# Designing a minibinder for an archaeal Roadblock/LAMTOR2 protein

A threonine on one of the target's helices stood out in this site, because both helices of the starting binder converged on it, offering hydrogen bonds and nonpolar packing. The target was a Roadblock/LAMTOR2 domain-containing protein from Archaea, and its partner a 64-residue minibinder.

Target sequence: MSELSAIRIALDELRKTEHVLDAALVSRGGMFIMGGTPKEVHRETFAAMSAIIFGAAETTSSELREHLVKVRVELAEQIVFLIGVGPKHLIAIITDLEADEEMIVQKSKGLIPKVELML

Starting binder: ENMFIELAKFAIRFEKKILKIAKEKGDKERYKIVARNAKNAKEILKRLQKEYGDDEDISEYLSA

Structure prediction before any mutation:
Amino acid sequence: MSELSAIRIALDELRKTEHVLDAALVSRGGMFIMGGTPKEVHRETFAAMSAIIFGAAETTSSELREHLVKVRVELAEQIVFLIGVGPKHLIAIITDLEADEEMIVQKSKGLIPKVELML
Amino acid sequence: ENMFIELAKFAIRFEKKILKIAKEKGDKERYKIVARNAKNAKEILKRLQKEYGDDEDISEYLSA
């Protein structure tokens, strides 16, 4: 079957993970590709802003000559993770404060081969 | 005035400034990263304009 189906399945599994509220695959150019965001969130603006934040963080961290692993935005009751999945995409993951960060990063990295085959 | 459009404009100016620094230092790997991020920021601005129906001339942001 197509790698789009594989990406959607893996993303849905991430969205069903304990403490994960939603997750979205986004192009680094700000396009919402698939997944979900909470209903009160304007999904296209969220995708655009997530891409801006990630790009600025990557540009800033490049001065340190290290690879950016993730951007973690901690809110009062939620965390937003932005994780690169290849050179053209990122995943935005919204969790409560109790999420297993290591597991989320590991599951997100699992998307990279699938995204590279299709996108 | 749309604050998301203004943030995208700021992002473009930020990336262009860092791109100039990377070029002046001859830092080829950083230049590649920042050039990609500048290109993506320009794309984001165009998407936001379309989304919000904004028809402002943004030529200065899209130039190299």
């Amino acid at each position: 079957m197509s790698e789009l189906s594989a990406i959607r399945i893996a993303l849905d599994e991430l969205r069903k993970t304990e403490h994960v509220l939603d997750a979205a695959l986004v192009s680094r150019g700000g396009m919402f590709i698939m997944g979900g965001t909470p209903k009160e969130v304007h999904r296209e603006t969220f995708a655009a802003m997530s891409a801006i934040i990630f790009g600025a963080a990557e540009t800033t961290s490049s001065e340190l000559r290290e690879h950016l692993v993730k951007v973690r935005v901690e809110l009062a009751e939620q965390i937003v993770f932005l994780i690169g999945v290849g050179p053209k995409h990122l995943i935005a993951i919204i969790t409560d404060l109790e999420a297993d960060e290591e597991m989320i990063v590991q599951k997100s990295k699992g998307l990279i081969p699938k995204v590279e085959l299709m996108l | 005035e749309n604050m998301f459009i203004e943030l995208a404009k700021f992002a473009i100016r930020f990336e262009k400034k860092i791109l100039k620094i990377a070029k002046e230092k001859g830092d080829k790997e950083r230049y590649k990263i920042v050039a990609r991020n500048a290109k993506n920021a320009k794309e984001i601005l165009k998407r936001l304009q379309k989304e919000y129906g904004d028809d402002e001339d943004i030529s200065e942001y899209l130039s190299a």

Every verdict on binding here came from a prediction about the interface, with structures and outcomes alike computed rather than measured. A script chose the swaps, making each mutant from the best binder so far, called the working design. Residues belong to the binder unless marked as the target's.

1. I44T performed about as well in silico as the starting design and was not kept. Isoleucine had rested against target G29, A48, A51 and I52. Threonine gave up the target's A51 but hydrogen-bonded to its G29 backbone, while binder A11 gained contact with target I52. The gains may have offset the lost packing.

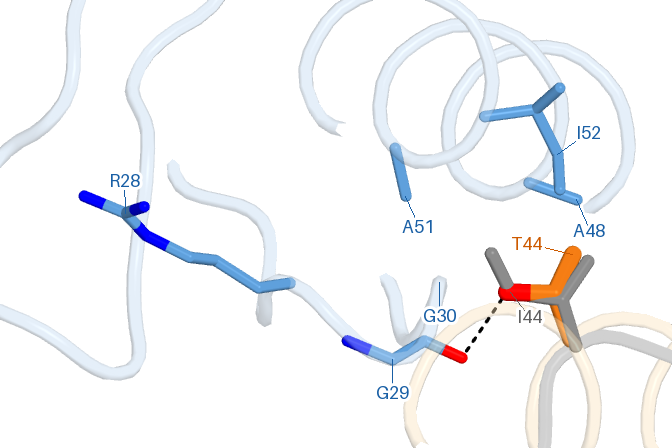
I44T beside target G29, A48, A51 and I52, with the old side chain gray, the new one orange and target residues blue. Each close-up shows one of several predicted models, with close polar atoms joined by dashes; the description keeps to bonds found in a majority of the models.

2. F10A with E51L outperformed the start in silico and became the working design. Position 10 had no lasting target contact either way. E51 had hydrogen-bonded to target H42 but sat near the negative target E44; leucine lay against both without a charge. Relief of that repulsion is a plausible explanation, though neither swap was tested alone.

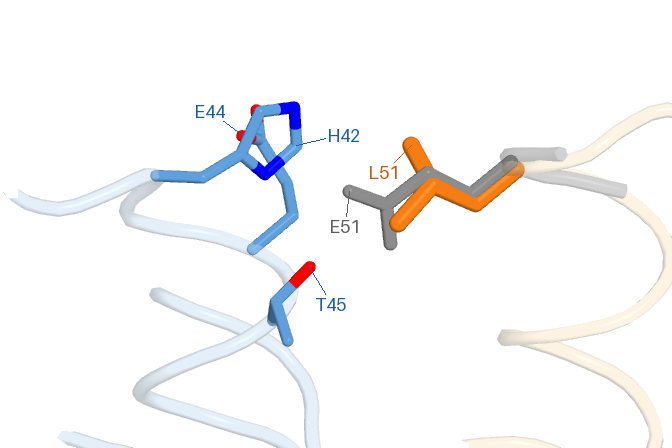
E51L beside target H42, E44 and T45.

3. L7A, F14I, E15D and R30E together underperformed badly in silico and were dropped. No reliable binding arrangement emerged. F14, E15 and R30 had all contacted target T59, and R30 had formed a salt bridge with target E63. Reversing that charge could have introduced repulsion, but the other swaps may share the blame.

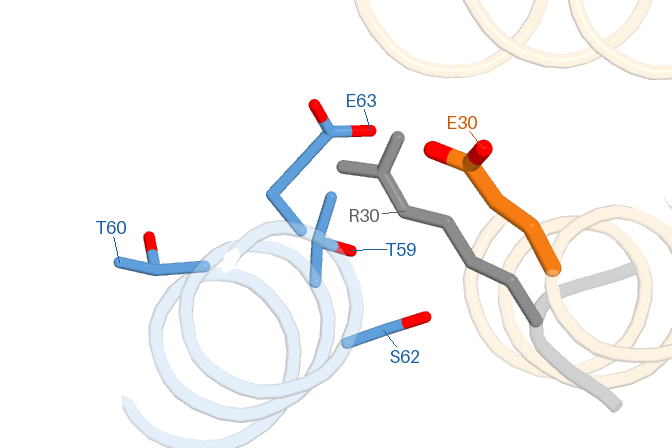
R30E near target T59, S62 and E63.

4. With F4Y and I21R, the mutant roughly tied the working design in silico, so neither was adopted. Tyrosine covered target T45 and M49 as phenylalanine had, and position 21 made no consistent contact before or after.

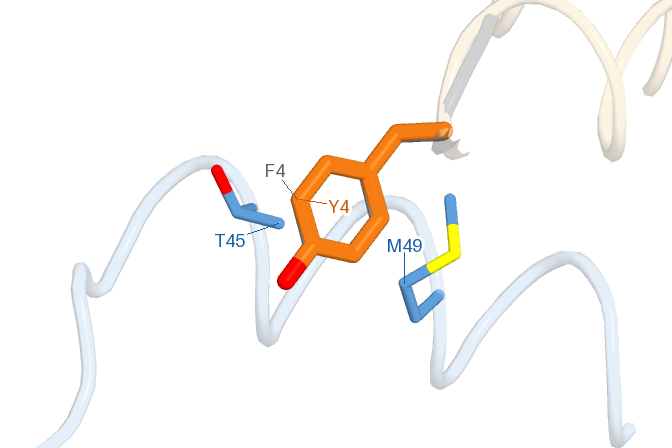
F4Y against target T45 and M49.

5. The combination of F14Y, R30Y, R36F and R47M underperformed in silico and was set aside. Y14 added a hydrogen bond to target T60. Replacing the arginines, however, removed salt bridges to target E58 and E63 and hydrogen bonds to target G29, T59 and S62. The replacements still touched the target, but packing probably compensated poorly for those polar links.

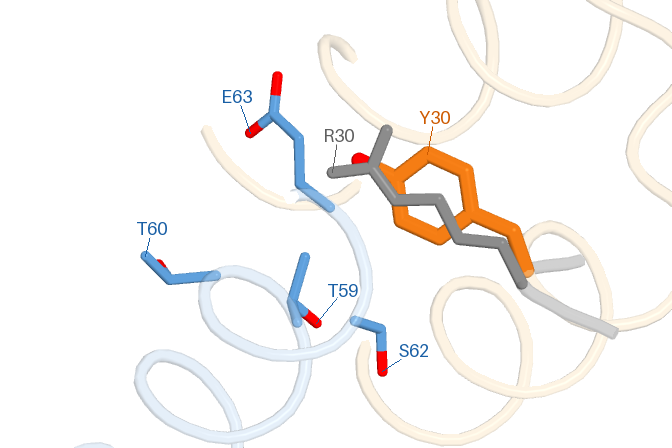
R30Y near target T59, S62 and E63.

6. A8S, F14V, N37D and Y52F underperformed by a wide margin in silico and were discarded. The binder could not be placed with confidence. N37 had hydrogen-bonded to target G55, E58 and T59, and aspartate would remove its side-chain donor while putting negative charge beside target E58. Shrinking F14 or losing the Y52 bond to target T45 could also have mattered.

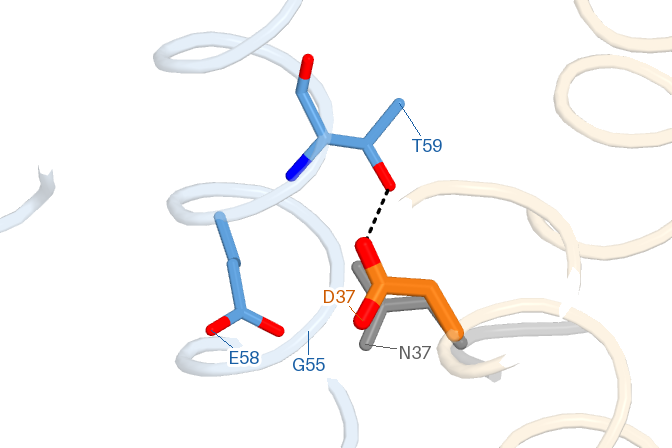
N37D beside target G55, E58 and T59.

7. L51P underperformed severely in silico, so leucine stayed. It had leaned on target H42 and E44, whereas the mutant had no dependable modelled position. Proline lacks the backbone hydrogen that a helix relies on, and it probably disrupted this part of the second helix.

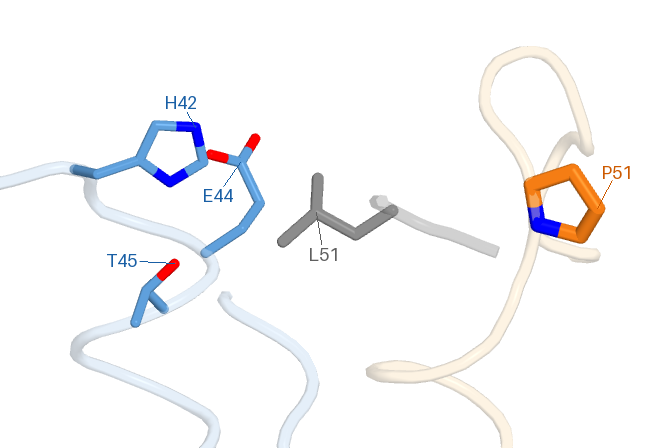
L51P laid onto the earlier design's pose, near target H42, E44 and T45.

8. F4Y, I18V, I21R and I44T together outperformed the working design in silico, and all were carried forward. Y4 and V18 kept their predecessors' partners, R21 had none consistently, and T44 hydrogen-bonded to the target's G29 backbone. A11 also picked up target I52, and L51 target T45, while E43 drew back from target G29. Only I18V was untried, but the earlier neutral swaps may have helped in combination.

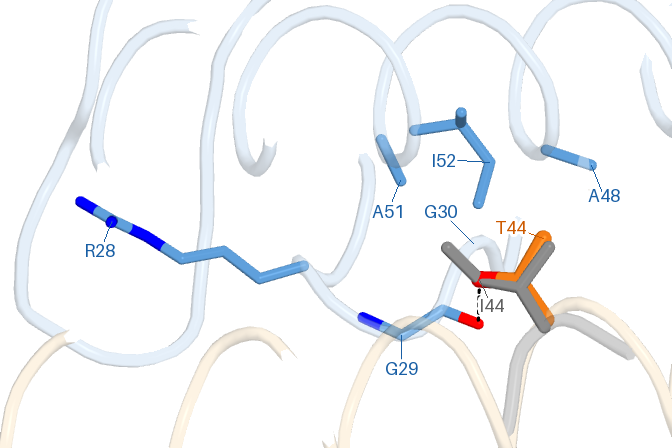
I44T among target G29, A48, A51 and I52.

9. Pairing A8L with E43D gave a mutant that greatly underperformed in silico and was dropped. A8 had only grazed target I52, and E43 target G29; the new contacts could not be trusted. Leucine may have been too bulky for position 8, though the pair leaves the cause unresolved.

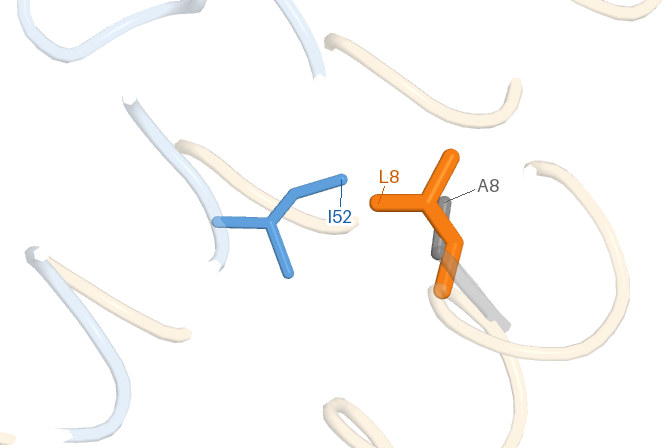
A8L near target I52.

10. A11F underperformed sharply in silico and was not retained. Alanine had touched target I52, and the ring extended to target G55 and A56 as well. Meanwhile, F14 lost target A56 and N37 lost its hydrogen bond to target E58. The added bulk seems to have displaced useful neighbors in a tight space.

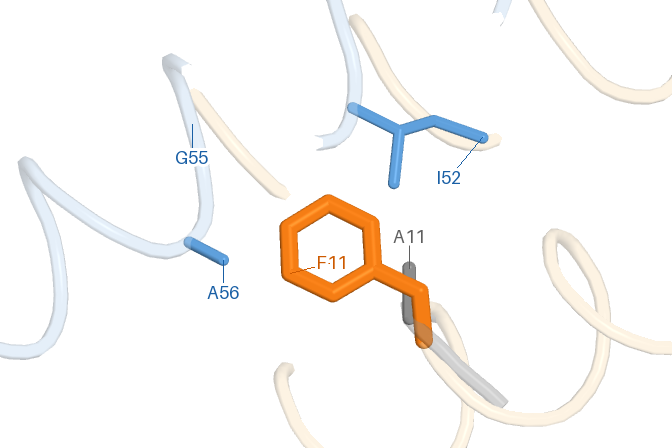
A11F against target I52, G55 and A56.

11. I33H plus R47W heavily underperformed in silico, leaving the working design unchanged. Histidine only brushed target E58, where isoleucine had packed. Tryptophan retained target M31 but lost the target's G30 and the hydrogen bond to its G29 backbone. R36 also lost its salt bridge to target E58, and a new one from R21 to target E63 apparently could not cover these losses.

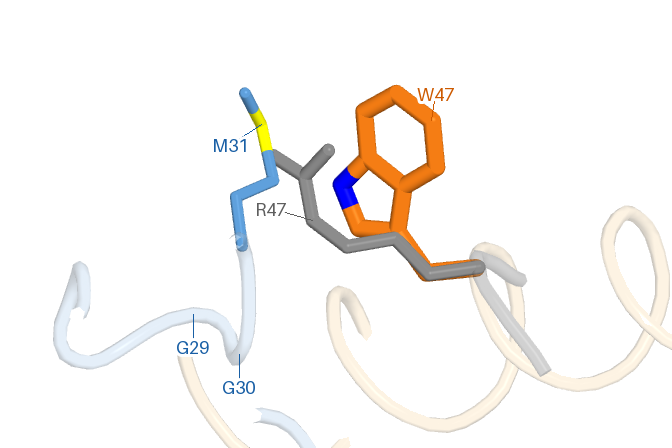
R47W beside target G29, G30 and M31.

12. L7A came out about level with the working design in silico and was not adopted. Leucine had rested on target M49, which alanine scarcely reached, suggesting that this particular contact contributed little.

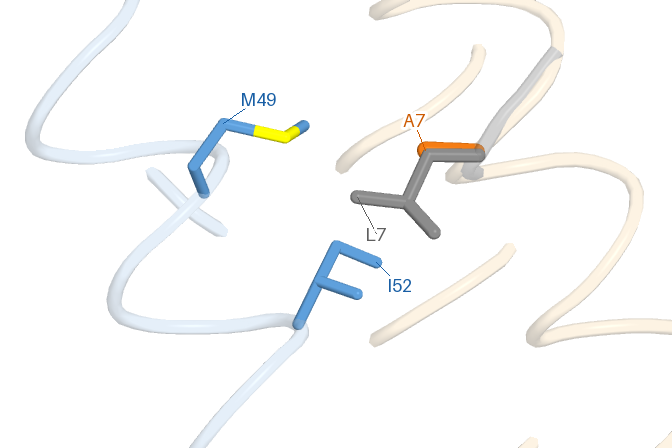
L7A near target M49 and I52.

13. R30Q outperformed the working design in silico and was kept. Glutamine preserved the hydrogen bond to target S62 and exchanged the salt bridge with target E63 for a hydrogen bond. R21 took over that salt bridge, and V18 gained packing on the same glutamate. The shorter, neutral side chain may have made room for the first helix to engage.

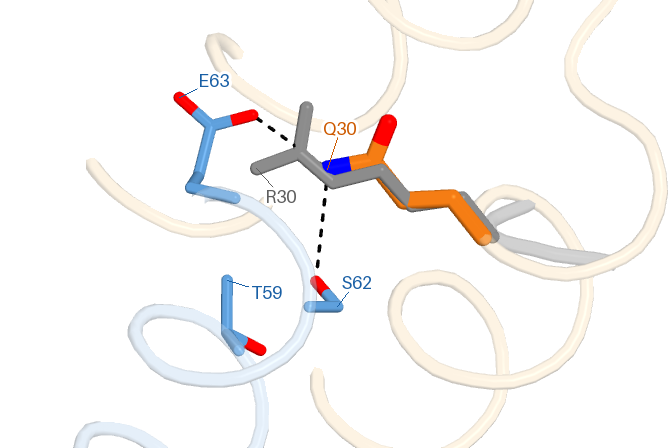
R30Q beside target T59, S62 and E63.

14. In silico, E15D underperformed, so glutamate remained. Aspartate still hydrogen-bonded to target T59 but no longer packed against it. The F14 contact with target A56 and the N37 bond to target E58 disappeared too. With charge unchanged, reach was the likely issue.

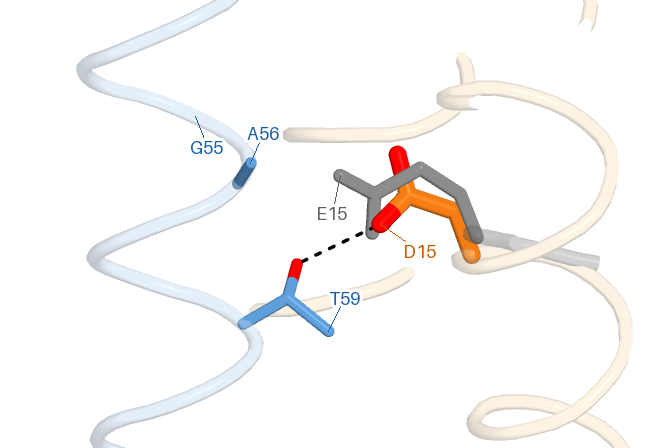
E15D near target G55, A56 and T59.

15. A mutant carrying A8L, R21Y, N40D and L51E underperformed drastically in silico and was discarded. Its placement on the target was uncertain. The swaps removed the positive partner of target E63, restored an acid near target E44, added bulk near target I52 and put a charge beside target R28 and G29. Any of these could have contributed.

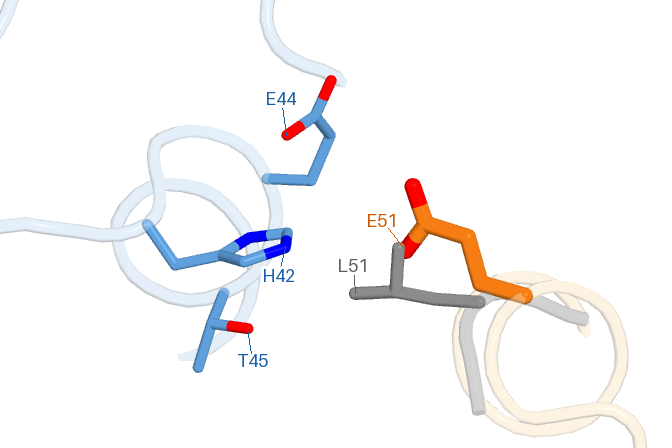
L51E laid onto the earlier design's pose, near target H42, E44 and T45.

16. M3P outperformed the working design in silico and was carried forward. Neither residue made lasting target contact, so the contacts do not explain the gain. Proline is generally easier to accommodate in a helix's first turn, which may be why it was tolerated here and not at position 51.

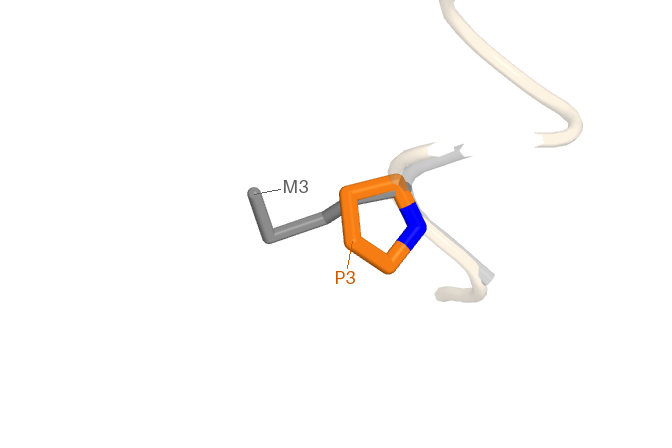
M3P, with no target residue close enough to be drawn.

17. Y4I with N40D underperformed by a large margin in silico, and both were dropped. Isoleucine held target M49 but lost target T45, while aspartate held target R28 but lost target G29. L7 also replaced A11 against target I52. Reduced coverage at either swapped position might explain the decline.

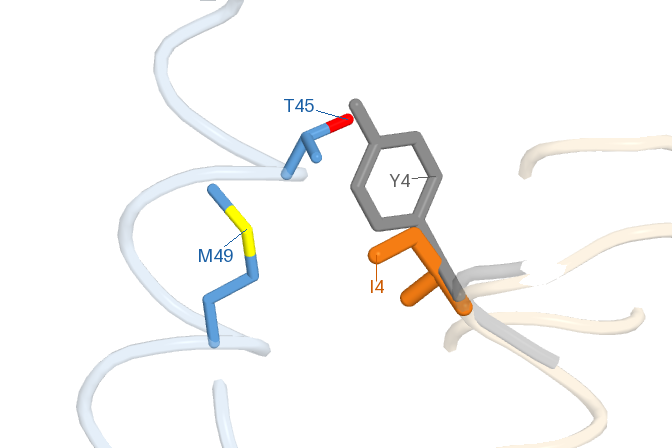
Y4I beside target T45 and M49.

18. E43K roughly matched the working design in silico and was left out. Lysine settled against target G29, which glutamate had only skimmed, but the closer contact brought no clear predicted benefit.

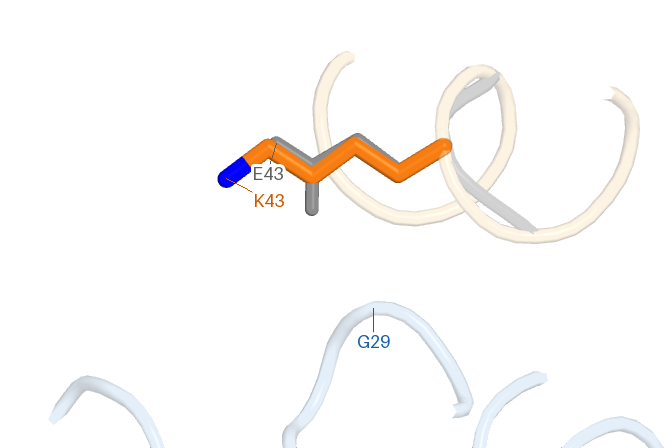
E43K beside target G29.

The best design overall was mutant 16, carrying M3P, F4Y, F10A, I18V, I21R, R30Q, I44T and E51L. It far outperformed the start in silico, with a confidently predicted interface.

Final binder: ENPYIELAKAAIRFEKKVLKRAKEKGDKEQYKIVARNAKNAKETLKRLQKLYGDDEDISEYLSA

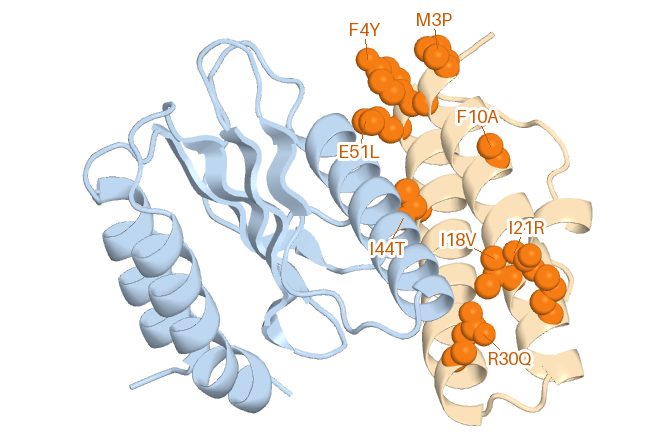
The final complex, with the target pale blue, the binder pale orange and side chains that differ from the start as orange spheres.

What this target wanted, according to the predictions, was a close fit around its T59, with nonpolar packing from F14, V18 and V34 and hydrogen bonds from N37 and the full-length glutamate E15. The favored designs met target S62 and E63 with the neutral amide Q30, backed by the positive R21, and target E58 with I33 and R36. Along the target's R28 to M31 loop, they placed N40 and the hydrogen-bonding T44 and R47. Aromatic Y4 covered target T45 and M49, while uncharged L51 lay beside target E44. Many of these preferences rest on grouped swaps or contacts alone.

Single swaps gave the clearest warnings: the predictions disfavored a bulky ring at binder position 11, a shorter acid at 15 and proline at 51. More tentatively, they favored keeping position 8 small, retaining the arginines at 36 and 47, and avoiding acids at 30, 37, 40 and 51.